# Nanobody interface with an archaeal RelE/ParE family toxin

An aspartate on a target helix is the most distinctive residue of this site: the starting nanobody meets it with both CDR1 and CDR2, through packing as well as hydrogen bonds. The target is an archaeal RelE/ParE family toxin from a type II toxin-antitoxin system, or possibly one domain of it. Every structure, gain, loss and tie described here is a computational estimate rather than a measurement.

Target sequence: MYSLYIKPNIDKKLSKLYKKDKKRYEQIMKKIEEILKNPYHFKPLRAPMQNLREVHIGHFVLIYSINENKRTVTLEDYDHHDKIFVKR

Starting nanobody (VHH): EVQLVESGGGLVQPGGSLTLSCAASGSTDSLHKMAWYRQAPGKKRELVAGIYLSGIAEYMDSVKGRFTISRDNAKNSVYLQMNSLRAEDTAVYYCAAITEDDDDFLYWGQGTLVTVSS

Co-folded model of the target and the binder:
Amino acid sequence: MYSLYIKPNIDKKLSKLYKKDKKRYEQIMKKIEEILKNPYHFKPLRAPMQNLREVHIGHFVLIYSINENKRTVTLEDYDHHDKIFVKR
Amino acid sequence: EVQLVESGGGLVQPGGSLTLSCAASGSTDSLHKMAWYRQAPGKKRELVAGIYLSGIAEYMDSVKGRFTISRDNAKNSVYLQMNSLRAEDTAVYYCAAITEDDDDFLYWGQGTLVTVSS
Repeated sequence: MYSLYIKPNIDKKLSKLYKKDKKRYEQIMKKIEEILKNPYHFKPLRAPMQNLREVHIGHFVLIYSINENKRTVTLEDYDHHDKIFVKR
Repeated sequence: EVQLVESGGGLVQPGGSLTLSCAASGSTDSLHKMAWYRQAPGKKRELVAGIYLSGIAEYMDSVKGRFTISRDNAKNSVYLQMNSLRAEDTAVYYCAAITEDDDDFLYWGQGTLVTVSS
């Protein structure tokens, strides 16, 4: 079982989403559960960012990383697909 | 600085229930994760449950299904609902908090004693 770490900025985004769109919040929670069961299931990004993985939730993308030594999944980013790859 | 004050501890029979509360005050705008730890006599302090600002929670295995952590961000408060209490849950329970800028829990309450006994 992998531990979960949520970066503060992403935690704030998810907190706001709980209030504004609880259905989307719940979809994200289900995807986090899927990630923790099999972190290598979802597609890695292209090089040189192949240490990051993406999960699509509608028009939004959740980005995460895996630290196998600590057995920790880190939620790195969540944003609309039009925006999330521009900042990378 | 953040100050944490716990309440709600006491004596309860096995199978009983108790709710712990922790109120944070001071510089609370940057609080990230809040948690409950416990320490029994002669034992190491252990994480019982933690909760992020978003409401995402984690639990130690022995309390899953019996304990529920919740958080009221408007009140800067965290709660631990403890059901189906067992003798091994007897401990001093501590509220803890970590800010956005810290890697570890730096803020701790003074603790509240929970005793589970007939």

Numbering is sequential along each chain, without an antibody scheme. Each variant adds one binder mutation to the reference, meaning the best design so far, and is compared with it.

## CDR2 and CDR3 around the Asp11 helix of the target

The predicted affinity conferred by Ser54Asp trails that of the reference by a wide margin. In CDR2, Ser54 hydrogen-bonds to target Asp11, makes backbone hydrogen bonds with Asp11 and Tyr25, and fits against Asp11, Leu14 and Ser15. The variant cannot be placed reliably on the target. A larger, negatively charged side chain probably crowds this spot and repels Asp11.

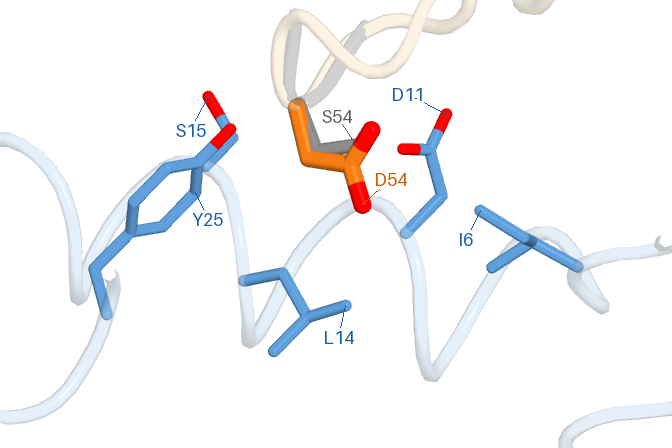
Ser54Asp laid onto the reference pose, with the old side chain gray, the new one orange and target residues, including Asp11 and Tyr25, blue. Here and below, any dashes link polar atoms that lie close in one sampled model; some don't hold up in repeat predictions, and the text doesn't count them.

Assuming the binder acquires Glu100Tyr, the complex is expected to be less stable. Glu100 in CDR3 rests on target Pro8 and forms a salt bridge with Lys12. Tyrosine lies against both residues but has no charge, which suggests that packing does not make up for the ion pair.

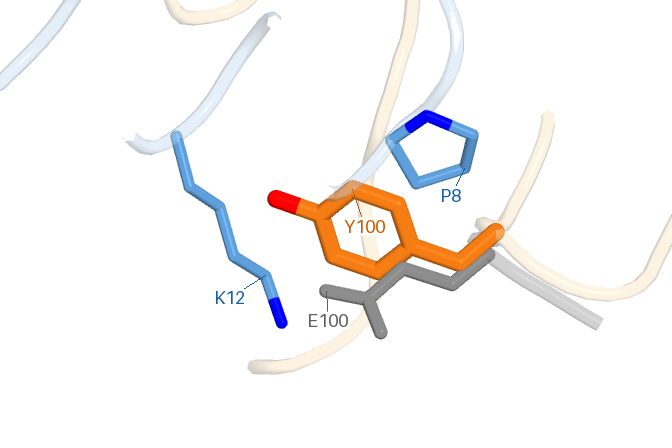
Glu100Tyr beside target Pro8 and Lys12.

The predicted effect of Tyr52Arg is that binding gets much weaker. The CDR2 tyrosine lies against target Ile6 and Asp11, whereas the arginine variant has no dependable binding orientation. Arginine could in principle pair with Asp11, but it is probably a poor substitute for a flat ring against nonpolar Ile6.

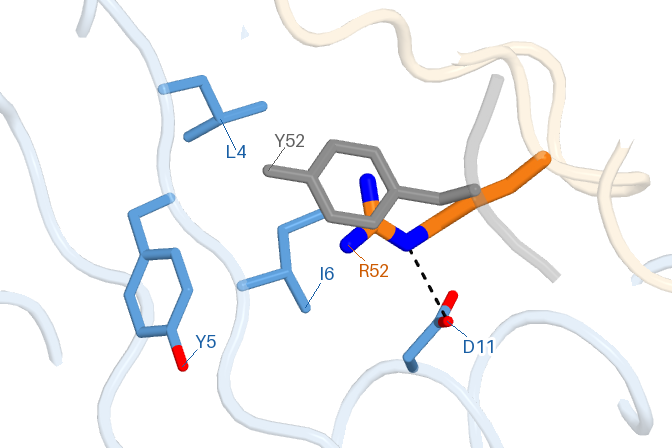
Tyr52Arg with target Leu4, Tyr5, Ile6 and Asp11.

With Ile56Leu, computed affinity falls short of the reference. Ile56 in CDR2 makes hydrophobic contact with target Ile6 and Met29, and with leucine the binder's placement becomes uncertain. The two side chains are isomers, so the position of the branch seems to matter.

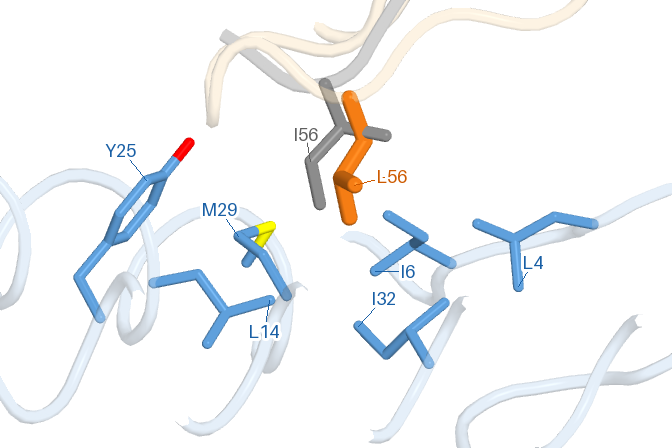
Ile56Leu among target residues including Ile6 and Met29.

## The target's N-terminal strand

If the binder acquires Asp103Pro, the modelled complex is more stable. Asp103 in CDR3 has no consistent target contact, while proline grazes target Tyr5. Elsewhere, binder Glu58 gains a hydrogen bond to the target Leu4 backbone, and binder Ile56 loses contact with target Met29. The proline's own contact is too light to explain much; its ring may instead restrain the loop in a useful shape. This variant becomes the reference.

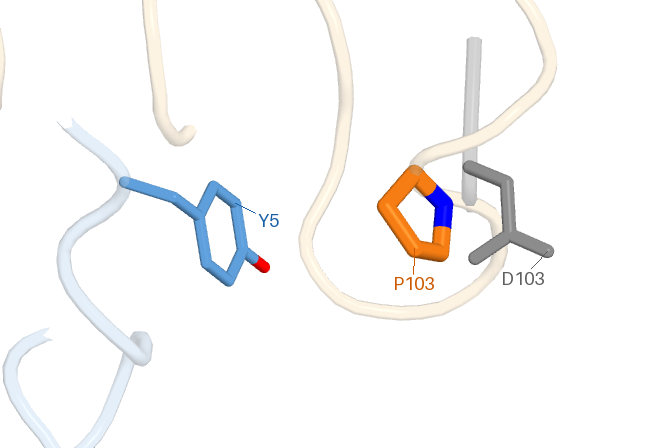
Asp103Pro near target Tyr5.

The expected effect of Glu58Gln is stronger binding. Glu58 in CDR2 hydrogen-bonds to the backbone of target Leu4. Glutamine keeps that bond, adds one to the Tyr2 backbone and lies against Ser3. An amide can both donate and accept hydrogen bonds, which plausibly suits exposed backbone better than a carboxylate that only accepts them. Gln58 joins Pro103 in the reference.

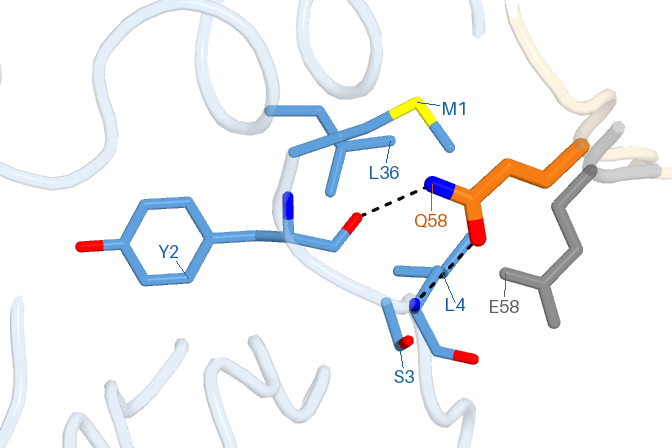
Glu58Gln with target Met1, Tyr2, Ser3, Leu4 and Leu36.

The predicted affinity conferred by Ile98Leu roughly equals that of the reference. Ile98 in CDR3 only brushes target Tyr5, and leucine makes no lasting contact, so little appears to be lost. The reference keeps isoleucine.

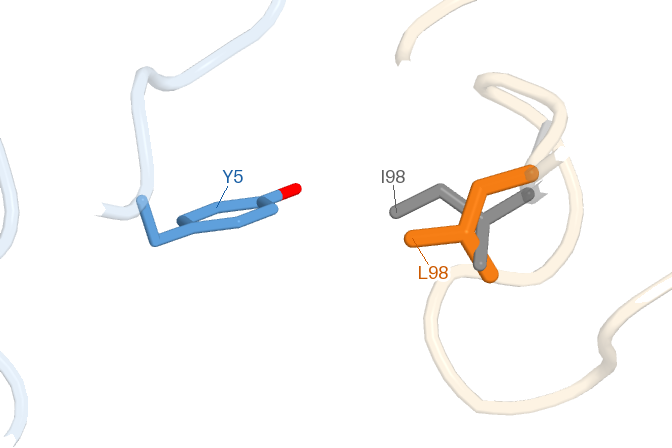
Ile98Leu near target Tyr5.

## CDR3 and CDR1 contacts

Assuming the binder takes on Glu100Phe, the complex is predicted to be far less stable. The glutamate's contact with target Pro8 and its salt bridge to Lys12 disappear. The nanobody adopts a different pose, with phenylalanine against target Ser15, Tyr18 and Tyr25. The ion pair may therefore help to orient the binder.

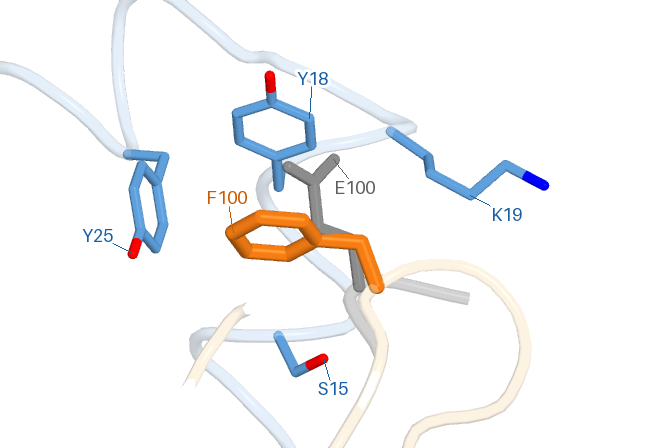
Glu100Phe near target Ser15, Tyr18, Lys19 and Tyr25, with the reference binder laid onto the variant's pose.

The computed effect of Lys33Met is that binding gets neither appreciably stronger nor weaker. Lys33 in CDR1 makes marginal contact with target Leu4, and methionine finds no steady partner. The lysine's charge seems to contribute little in this reference, and the mutation is not carried forward.

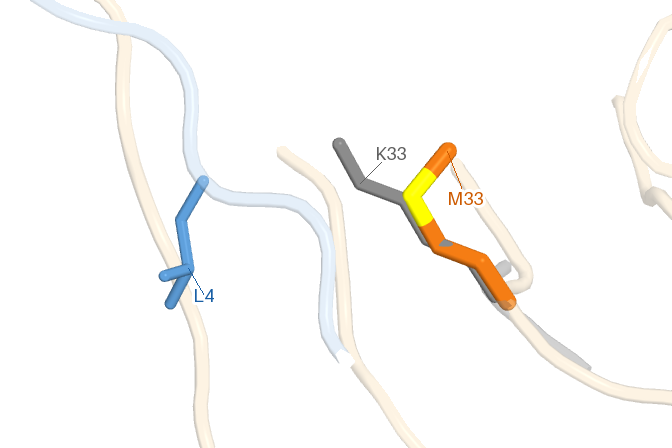
Lys33Met near target Leu4.

## CDR2 between strand and helices

The modelled affinity conferred by Ser54His is far below that of the reference. Where serine hydrogen-bonds with target Asp11 and Tyr25 and nestles against Leu14 and Ser15, histidine yields no trustworthy pose. The imidazole can form hydrogen bonds, but is probably too bulky to reproduce the serine's geometry.

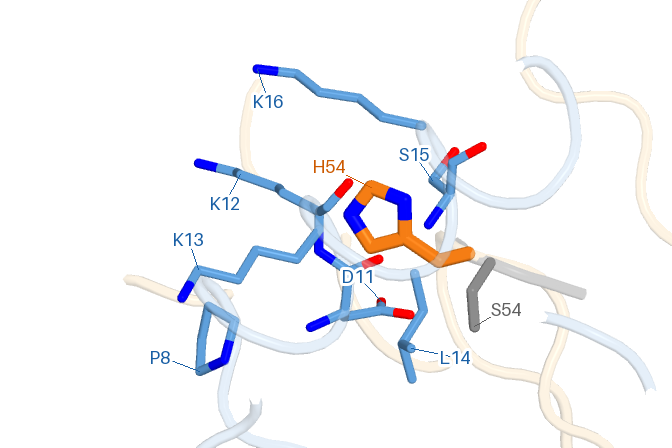
Ser54His laid onto the reference pose, near target Asp11, Leu14 and Ser15.

If the binder acquires Ile56Leu, now alongside Gln58 and Pro103, the complex is expected to be much less stable. In this reference, isoleucine contacts target Ile6, Tyr25 and Ile32. Leucine keeps Ile6 and Ile32 and exchanges Tyr25 for Leu4 and Met29, while binder Pro103 loses target Tyr5. The contacts alone do not explain so large a drop, but both backgrounds point to a preference for the β-branched shape of isoleucine.

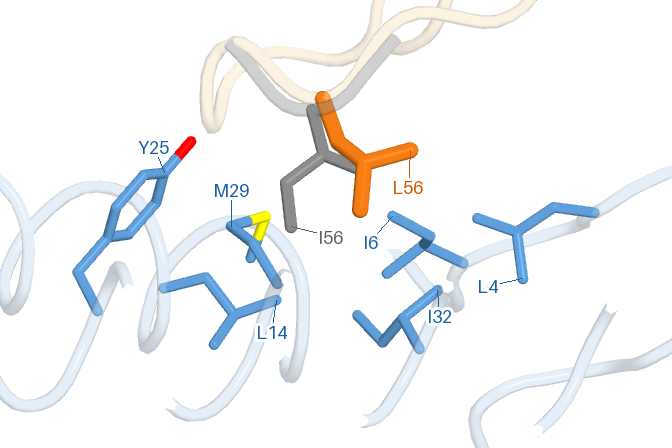
Ile56Leu with target Leu4, Ile6, Leu14, Tyr25, Met29 and Ile32.

The predicted effect of Ser54Arg is much weaker binding. The serine's hydrogen bonds with target Asp11 and Tyr25 give way to an ill-defined complex. A charge complementary to Asp11 is apparently no help when the side chain is too long for the space beside the helix.

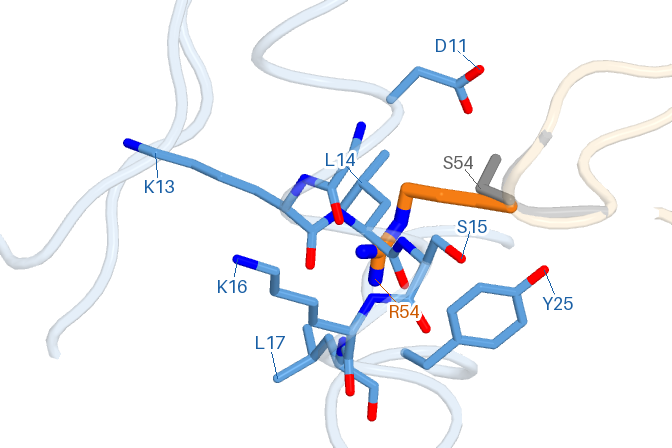
Ser54Arg laid onto the reference pose, near target Asp11, Leu14, Ser15 and Tyr25.

With Tyr59Asn, computed affinity is about level with the reference. Both side chains at this CDR2 position just skim target Met1, so the ring appears dispensable. Binder Pro103 loses its contact with target Tyr5 at no evident cost, a further hint that this contact matters little. Tyr59 stays in the reference.

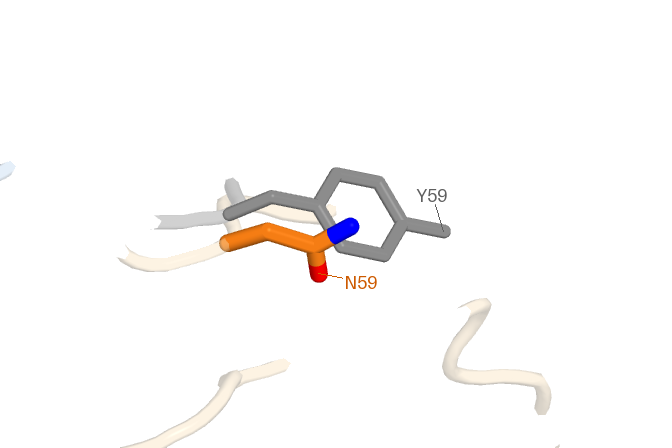
Tyr59Asn, with no target residue close enough to be drawn.

## The target helix from Pro8 to Ser15

Assuming the binder acquires Glu100Trp, the modelled complex is far less stable. Tryptophan keeps the contact with target Pro8 but cannot form the salt bridge to Lys12. Binder Ile56 regains target Met29, and binder Pro103 parts from target Tyr5. As with the other aromatics, the missing charge is the likeliest cause.

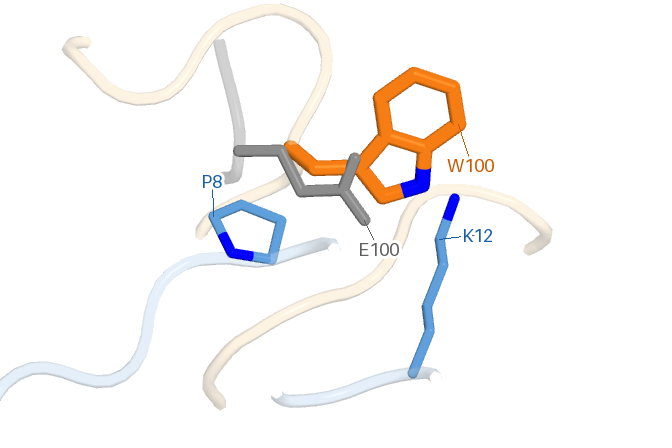
Glu100Trp beside target Pro8 and Lys12.

The expected effect of Ser54Gly is that binding gets far weaker. Glycine retains the backbone hydrogen bond with target Asp11, but loses the side-chain bond to it, the bond with Tyr25 and the packing against Leu14 and Ser15.

Other contacts shift too. Binder Lys33 and Tyr52 gain hydrogen bonds to the target backbone at Leu4 and Tyr5 respectively, and binder Ile56 reaches target Leu14. Meanwhile, binder Tyr52 leaves target Asp11, and binder Glu100 loses its salt bridge to target Lys12. Small size alone thus seems insufficient at position 54, where the hydroxyl probably helps hold the binder against the helix.

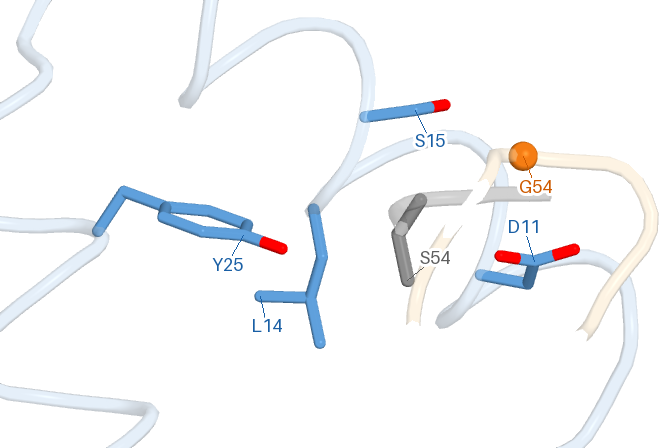
Ser54Gly with target Asp11, Leu14, Ser15 and Tyr25.

The predicted affinity conferred by Leu53Pro exceeds that of the reference. Leu53 in CDR2 makes a backbone hydrogen bond with target Asp11 and leans on Ser15. Proline, which has no backbone NH, touches both only lightly, so its own contacts do not explain the gain. Elsewhere, binder Lys33 gains a hydrogen bond to the target Leu4 backbone, and binder Tyr52 and Ile56 pick up target Leu4 and Met29 respectively. Proline may fix CDR2 in a shape that seats these residues better. The mutation is carried into the reference.

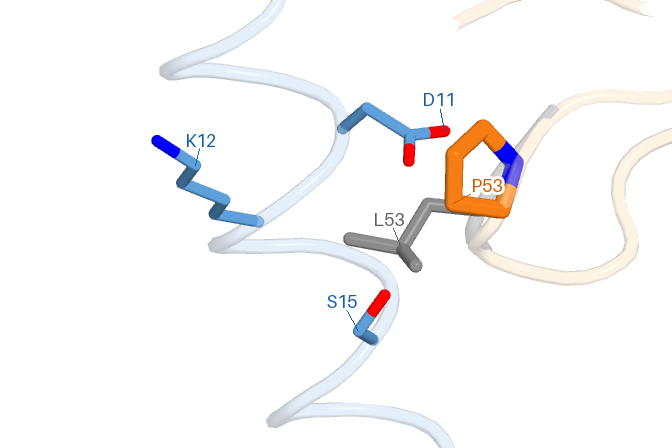
Leu53Pro beside target Asp11, Lys12 and Ser15.

If the binder takes on Glu100Met, the complex is computed to be much less stable. The pose changes, and methionine lies against target Tyr18 and Lys19, where glutamate engages Pro8 and Lys12. Methionine is flexible and close to glutamate in size, which again implicates the lost charge more than aromatic bulk.

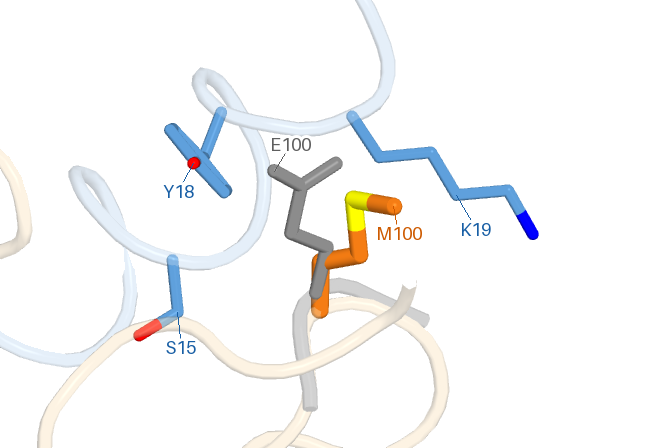
Glu100Met near target Ser15, Tyr18 and Lys19, with the reference binder laid onto the variant's pose.

The predicted effect of Ser54Tyr is far weaker binding. Serine tucks against target Asp11, Leu14 and Ser15 and bonds with Asp11 and Tyr25, but no convincing arrangement emerges for tyrosine. Its hydroxyl sits at the end of a large ring, presumably too far out to serve the same role.

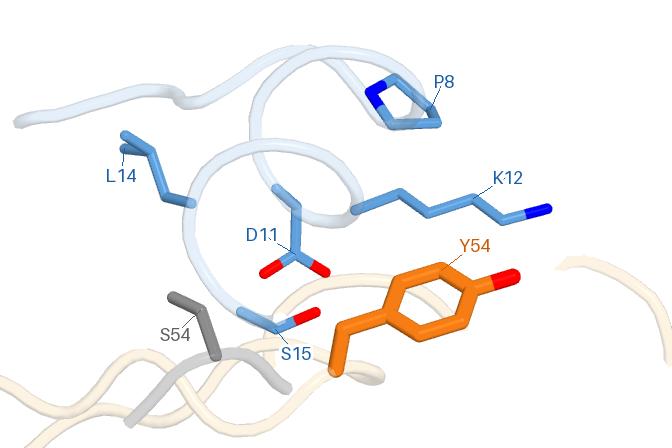
Ser54Tyr with target Pro8, Asp11, Lys12, Leu14 and Ser15.

## The whole interface

The best design overall combines Leu53Pro, Glu58Gln and Asp103Pro. It is predicted to bind far better than the starting nanobody, and its interface is modelled with confidence.

Final nanobody: EVQLVESGGGLVQPGGSLTLSCAASGSTDSLHKMAWYRQAPGKKRELVAGIYPSGIAQYMDSVKGRFTISRDNAKNSVYLQMNSLRAEDTAVYYCAAITEDDPDFLYWGQGTLVTVSS

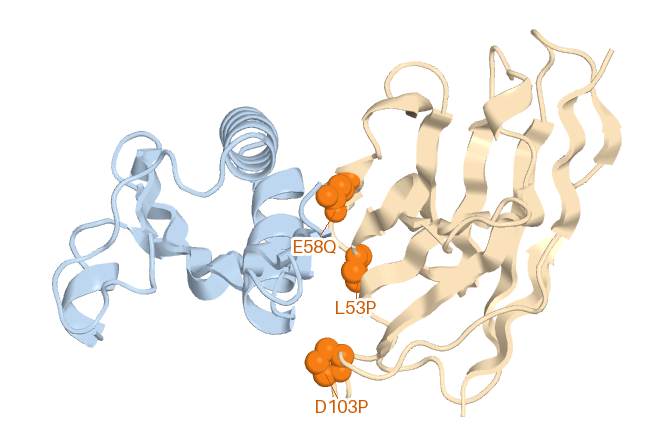
The final complex, with the target pale blue, the binder pale orange and the side chains of Leu53Pro, Glu58Gln and Asp103Pro as orange spheres.

At the helix, the predictions favor a small hydroxyl side chain, binder Ser54, against target Asp11, and an acidic one, binder Glu100, opposite target Lys12. Between helix and strand, they favor aromatic Tyr52 and β-branched Ile56 on the binder, the latter meeting target Ile6, Tyr25, Met29 and Ile32. Along the target backbone at Tyr2 and Leu4, they favor the neutral amide of binder Gln58. Proline is preferred at binder positions 53 and 103, probably for loop shape.

Binder His32 contacts target Tyr5, Pro8 and Asp11 and bonds to the Ile6 backbone, and binder Asp104 forms a salt bridge with target Lys70, but no variant tests either. Binder positions 33, 59 and 98 each tolerate the one mutation tried, without predicted gain. The predictions argue against enlarging or removing the binder's Ser54 side chain, exchanging the Glu100 charge for aromatic or hydrophobic surface, and placing arginine at 52 or leucine at 56.